Mutating a helical minibinder against a DUF2188 domain-containing protein

The target is a DUF2188 domain-containing protein from Rhodanobacteraceae.

Target sequence: MVTISLKQTAAGSWSVCRCNVKLFGDLQLGPAIKLAREVARDEHRRLARQVCVEMPGPVSTIVLARYAGGLPDVGQAA

Starting binder: MILEIKKLLKEVKKMPRTKETKKYIKWAIEILEYALEEQKEIEKNPSEKAAEEEKEIKFMFKNAQKLAKVLKKMKKEEKKKKKKKNN

Nothing here is measured; every structure and every effect on binding is a prediction.

1. The first step combines Y24K, E56Y and F59Y. Binder Tyr24 rests on target Gly57 and Pro58, Glu56 forms salt bridges with target Arg37 and Arg41 and a hydrogen bond with target Tyr67, and Phe59 covers the target from Val63 to Arg66. Given these mutations, the model would expect greatly diminished binding. The variant finds no reliable pose. Losing the acid beside two arginines is a plausible cause, though the mutations cannot be separated. The starting design remains the incumbent.

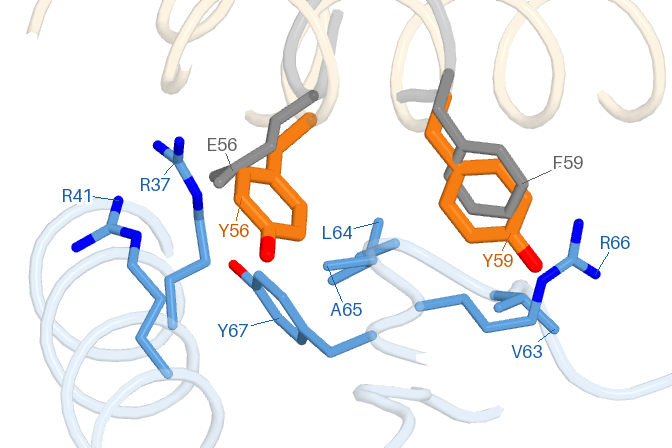
E56Y and F59Y, laid onto the earlier pose near target Arg37, Arg41 and Val63 to Tyr67, with old side chains gray, new ones orange and target residues blue. Each close-up shows one of several predicted models, with close polar atoms joined by dashes; the description keeps to bonds found in a majority of the models.

2. E37G alters a residue in the binder's second helix that makes no lasting target contact. With E37G, the binder is predicted to hold the target about as firmly. The glycine makes no contact either, and its usual cost to a helix is not apparent. The mutation is not kept.

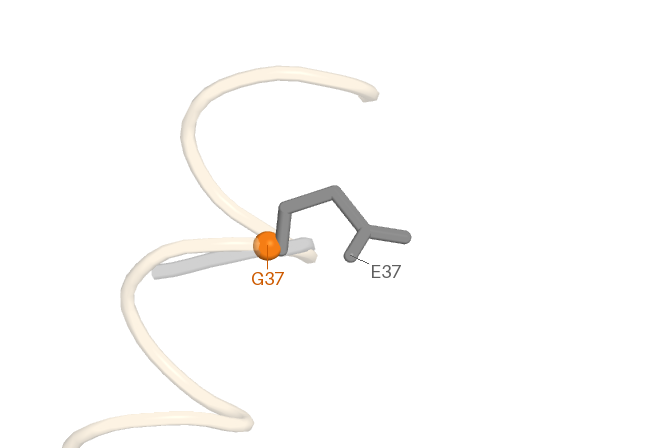
E37G, with no target residue close enough to draw.

3. Y24I, I31V and F59M come together. Binder Tyr24 lies against the target's Gly57–Pro58 loop, Ile31 against target Met55 and Leu64, and Phe59 along target Val63 to Arg66. For the binder in complex with the target, this is predicted to be a strongly affinity-reducing change. Ile24 keeps only Pro58, Val31 merely grazes the target, and Met59 loses Arg66. Binder Met74 also leaves Pro58. Trimming three side chains probably leaves the nonpolar surface underfilled, and the incumbent stays.

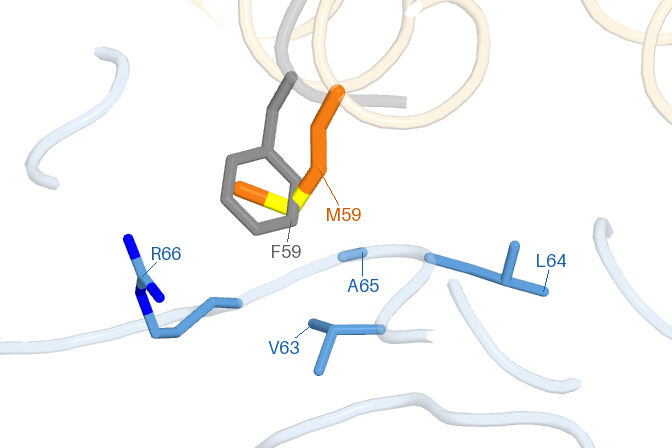
F59M beside target Val63, Leu64, Ala65 and Arg66.

4. Y24L, F59V and L67R replace the binder's two rings over target Pro58 and Val63 to Arg66, along with a leucine that touches target Pro58 and Ile62. Predicted affinity for the target after these mutations: sharply reduced. No dependable complex emerges. Removing both rings while putting a charge on a nonpolar patch may be responsible, and all three are dropped.

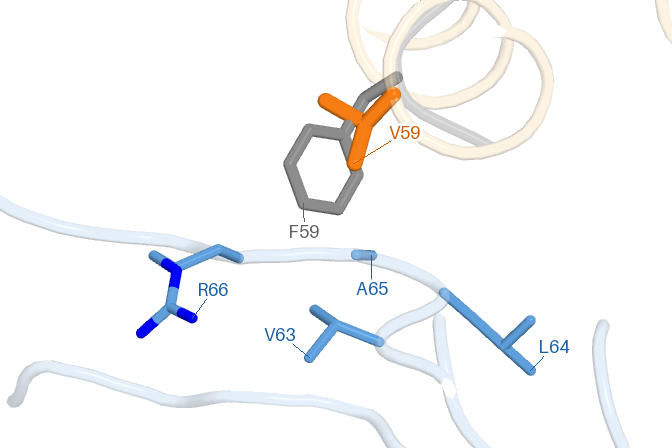
F59V near target Val63 to Arg66.

5. The next mutations are E38D, E56Y and V70M. Binder Glu38 pairs with target Arg37, Glu56 engages target Arg37, Arg41 and Tyr67, and Val70 touches target Pro58. Predicted binding deteriorates greatly versus the incumbent, which stays. The shorter Asp38 no longer reaches the target, Tyr56 simply leans on Arg37, and binder Tyr34 loses its hydrogen bond to that arginine. Met70 adds target Val59, but this seems poor compensation for stripping the arginines of their polar partners.

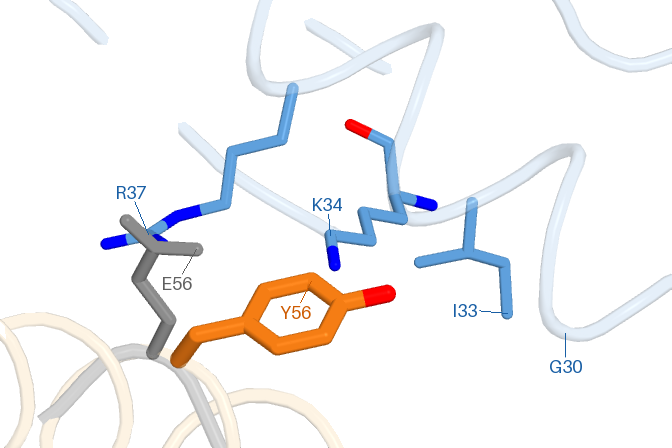
E56Y, with the old binder laid onto the new pose, near target Gly30, Ile33, Lys34 and Arg37.

6. This step makes N45H, M60I and N63K. Binder Asn45 sits in a loop with no stable target contact, Met60 brushes target Ile33, Arg37 and Leu64, and Asn63 touches target Val63 and hydrogen-bonds to its backbone. For this variant, the predicted strength of binding grows. His45 stays clear, and Ile60 remains a light contact. Lys63 keeps the backbone bond while lying against target Ile62, and binder Glu53 gains a salt bridge to target Arg41. These gains may outweigh the contacts lost by binder Ile31 with Leu64 and Phe59 with Arg66, but no single mutation can be credited. The variant becomes the incumbent.

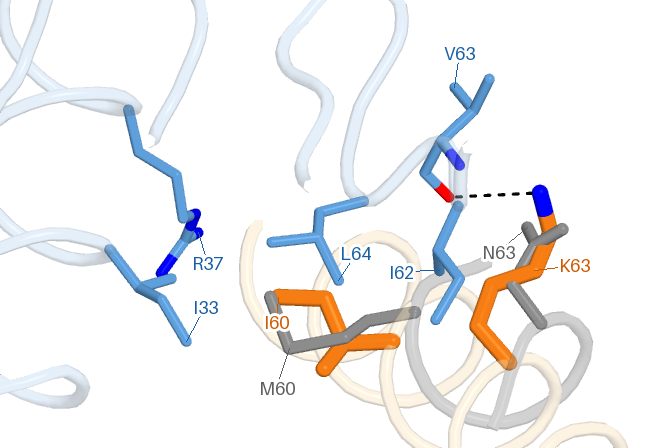
N63K and M60I with target Ile33, Arg37, Ile62, Val63 and Leu64.

7. Y24W enlarges the binder ring that, in the incumbent, rests on target Pro58. Given Y24W, the model would expect diminished binding. Trp24 reaches both Gly57 and Pro58, but binder Trp27 loses its hydrogen bond to target Gln8. The larger ring may disturb its neighbor one helical turn away. Tyr24 is retained.

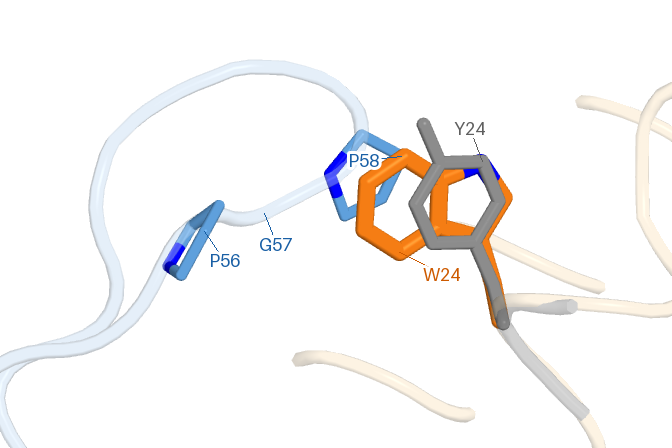
Y24W beside target Pro56, Gly57 and Pro58.

8. E54A removes an acid from the binder's third helix that has no persistent partner on the target. With E54A, the binder is expected to hold the target roughly as firmly. Ala54 is equally uninvolved, so this charge appears dispensable. The incumbent is unchanged.

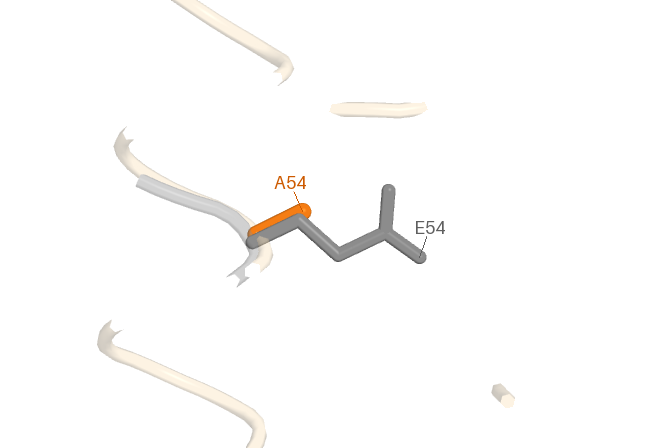
E54A, with no target residue in drawing range.

9. W27T, F59I and I60M are applied together. Binder Trp27 hydrogen-bonds to target Gln8 and nestles against Trp14, Met55 and Pro56. Phe59 covers target Val63 to Ala65, and Ile60 skims target Ile33, Arg37 and Leu64. In the modelled complex, this is a strongly affinity-reducing change. Thr27 retains only Met55, Ile59 just grazes Leu64, and binder Glu53 loses target Arg41. Met60 sits more closely against Arg37 and Leu64, but probably cannot replace two broad aromatic surfaces. The variant is discarded.

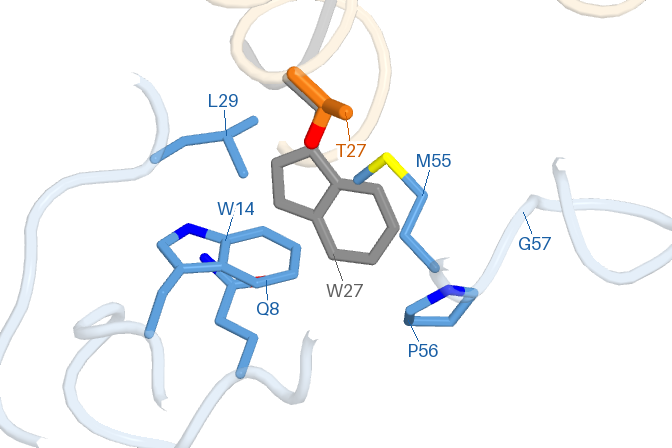
W27T among target Gln8, Trp14, Leu29, Met55, Pro56 and Gly57.

10. Y24R, E30N and I60T change the binder's contacts with target Pro58, with target Leu29 and, more loosely, with target Ile33, Arg37 and Leu64. Predicted affinity after these mutations: greatly reduced. The model cannot place the binder with confidence. Polar replacements at positions 24 and 60 may suit their largely nonpolar surroundings poorly, though neither is tested alone. The incumbent stands.

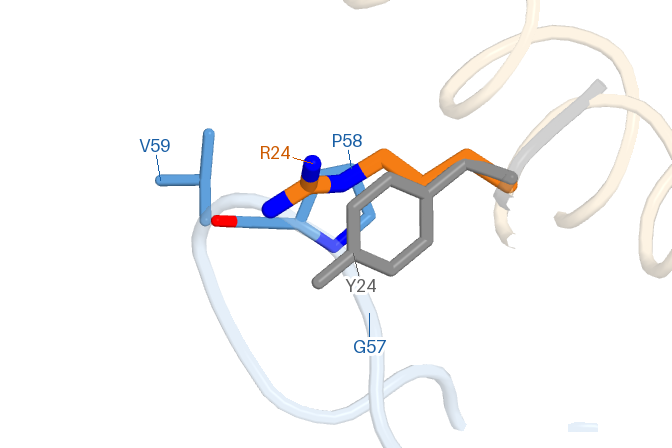
Y24R, laid onto the earlier pose, near target Gly57, Pro58 and Val59.

11. This step introduces W27L, I31Y and E38W. Binder Trp27 contacts target Gln8, Trp14, Met55 and Pro56, Ile31 touches target Met55, and Glu38 now pairs with target Lys34. Predicted binding falls far below that of the incumbent, which is kept. No trustworthy pose results. Leucine cannot supply the indole's hydrogen bond, tryptophan cannot form a salt bridge, and tyrosine may crowd position 31; any of these could contribute.

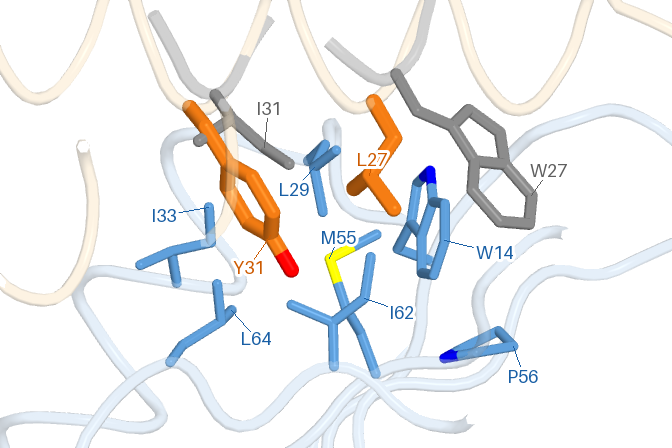
W27L and I31Y, laid onto the earlier pose, near target Trp14, Leu29, Ile33, Met55, Pro56, Ile62 and Leu64.

12. E30K, E38Y and F59L replace binder residues that meet target Leu29, Lys34 and Val63 to Ala65, respectively. For this variant, the expected strength of binding shrinks drastically, and the pose is uncertain. Removing two acids and adding a lysine near the target's basic helix is a possible cause, as is losing the ring at position 59. None is carried forward.

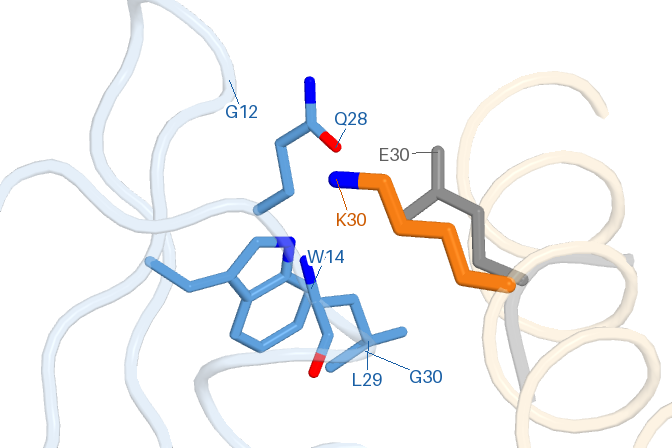
E30K, laid onto the earlier pose, near target Gly12, Trp14, Gln28, Leu29 and Gly30.

13. K14A shortens a lysine in the binder's first helix, away from the interface. Given K14A, the model would expect essentially unaltered binding. Ala14 also makes no target contact, which likely explains the indifference. The incumbent keeps its lysine.

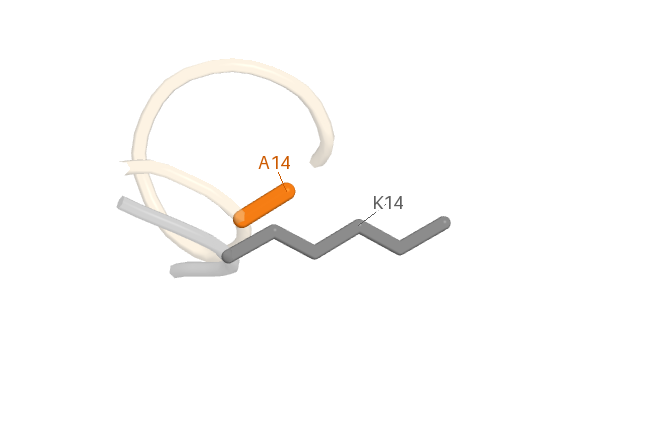
K14A, with no target residue near enough to show.

14. K49E reverses a charge in the binder's third helix, where the lysine has no regular target contact. With K49E, the binder is predicted to hold the target about as firmly. Glu49 finds no partner, suggesting that extra negative charge does little unless it reaches a basic residue. It is not adopted.

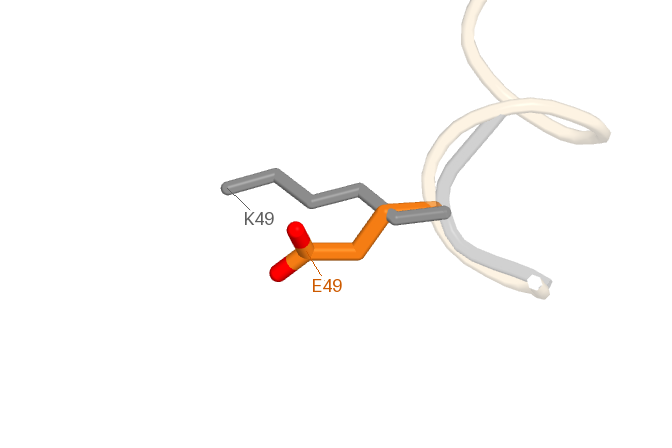
K49E, with no target residue drawn because none is close.

15. W27Y, Y34M and I57N come next. Binder Trp27 occupies the site around target Gln8, Trp14, Met55 and Pro56. Tyr34 lies along target Gly30, Ile33, Lys34 and Arg37, hydrogen-bonding to the last, and Ile57 brushes that same arginine. For the binder in complex, this is predicted to be an affinity-reducing change. Tyr27 keeps the Gln8 bond and trades Pro56 for Leu29. Met34 and Asn57 both lose Arg37, while the salt bridges from binder Glu56 to Arg37 and Glu53 to Arg41 disappear. The frayed arginine network is the likelier cause, and the incumbent remains.

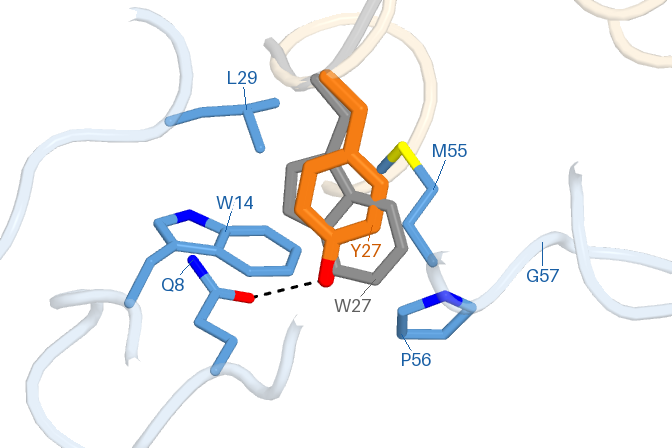
W27Y with target Gln8, Trp14, Leu29, Met55, Pro56 and Gly57.

16. I31Y is now made alone, at the binder residue touching target Met55. Predicted affinity after I31Y: sharply reduced. Tyr31 contacts both Met55 and Leu64, so the contacts do not explain the loss. A bulky, hydroxyl-bearing ring may fit this nonpolar spot badly, which could also have contributed in step 11. Ile31 stays.

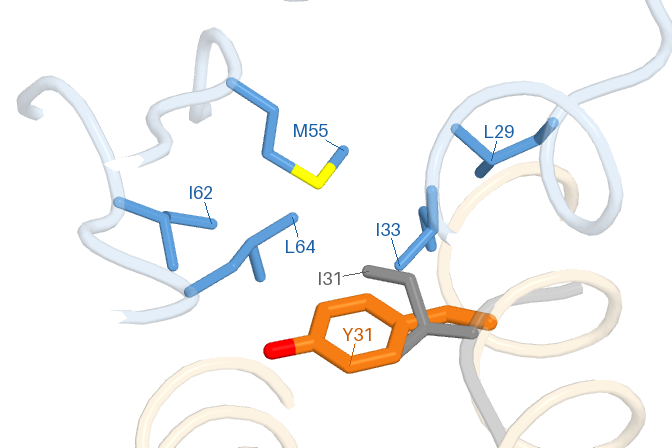
I31Y among target Leu29, Ile33, Met55, Ile62 and Leu64.

17. K75L replaces a lysine in the binder's third helix that makes no sustained target contact. Predicted binding improves over the incumbent. Leu75 does not engage the target either, so the contacts offer no explanation; an indirect effect on the helix is possible. This variant becomes the incumbent.

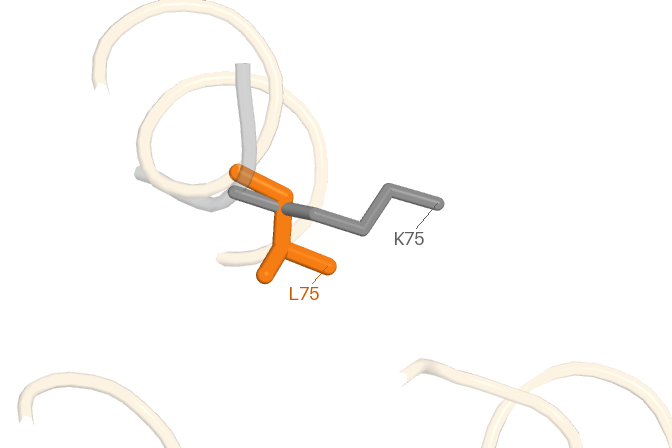
K75L, with no target residue close enough to appear.

18. I57E, F59V and K63W are combined. Binder Ile57 grazes target Arg37, Phe59 covers target Val63 to Ala65, and Lys63 touches target Ile62 and hydrogen-bonds to the backbone of Val63. For this variant, the predicted strength of binding shrinks greatly. Glu57 gains a salt bridge to Arg37, but binder Glu53 loses its bridges to both target arginines. Val59 scarcely reaches the strand, and Trp63 contacts Ile62 and Val63 without the backbone bond. The losses apparently outweigh the new ion pair, and the incumbent stays.

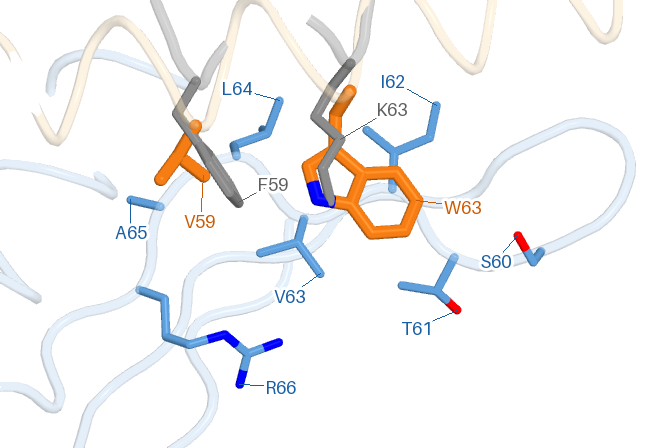
F59V and K63W along target Ser60 to Arg66.

The best design is the step 17 variant, carrying N45H, M60I, N63K and K75L. It has a confidently modelled interface and is predicted to bind better than the start.

Final binder: MILEIKKLLKEVKKMPRTKETKKYIKWAIEILEYALEEQKEIEKHPSEKAAEEEKEIKFIFKKAQKLAKVLKKMLKEEKKKKKKKNN

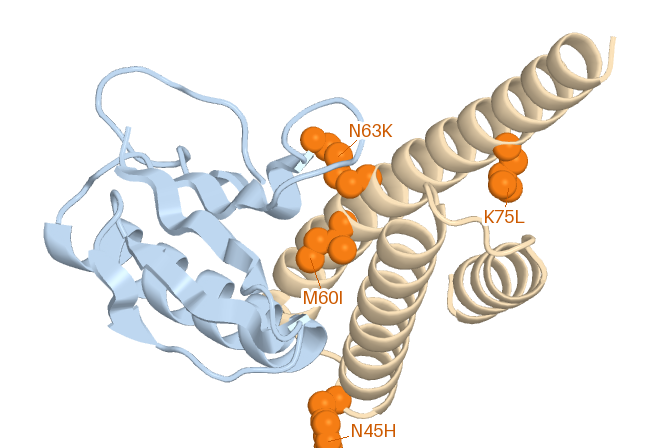
The final complex, with the target pale blue, the binder pale orange and side chains that differ from the start as orange spheres.

The predictions favor a binder whose second and third helices cover the target's nonpolar surface with closely fitted side chains. Binder Trp27 supplies a broad ring against target Trp14, Met55 and Pro56 and a hydrogen bond to Gln8. Position 31 favors isoleucine over tyrosine against target Met55, and position 24 favors tyrosine over tryptophan at target Pro58, which binder Leu67, Val70 and Met74 also surround. Along the target's Ile62 to Ala65 strand, the favored design has Phe59 and a side chain at position 63 that can hydrogen-bond to the backbone. Every variant replacing Phe59 is predicted to fare far worse, though always with other mutations present.

At target Arg37 and Arg41, the predictions favor well-placed acids, binder Glu53 and Glu56, with Tyr34 also bonding to Arg37. They argue against removing these polar partners, shrinking the aromatic anchors, or adding bulk at positions 24 and 31 merely to gain contacts. The substitutions tried at binder positions 14, 37, 49 and 54 make little predicted difference, while leucine is favored at position 75 for reasons the interface does not reveal.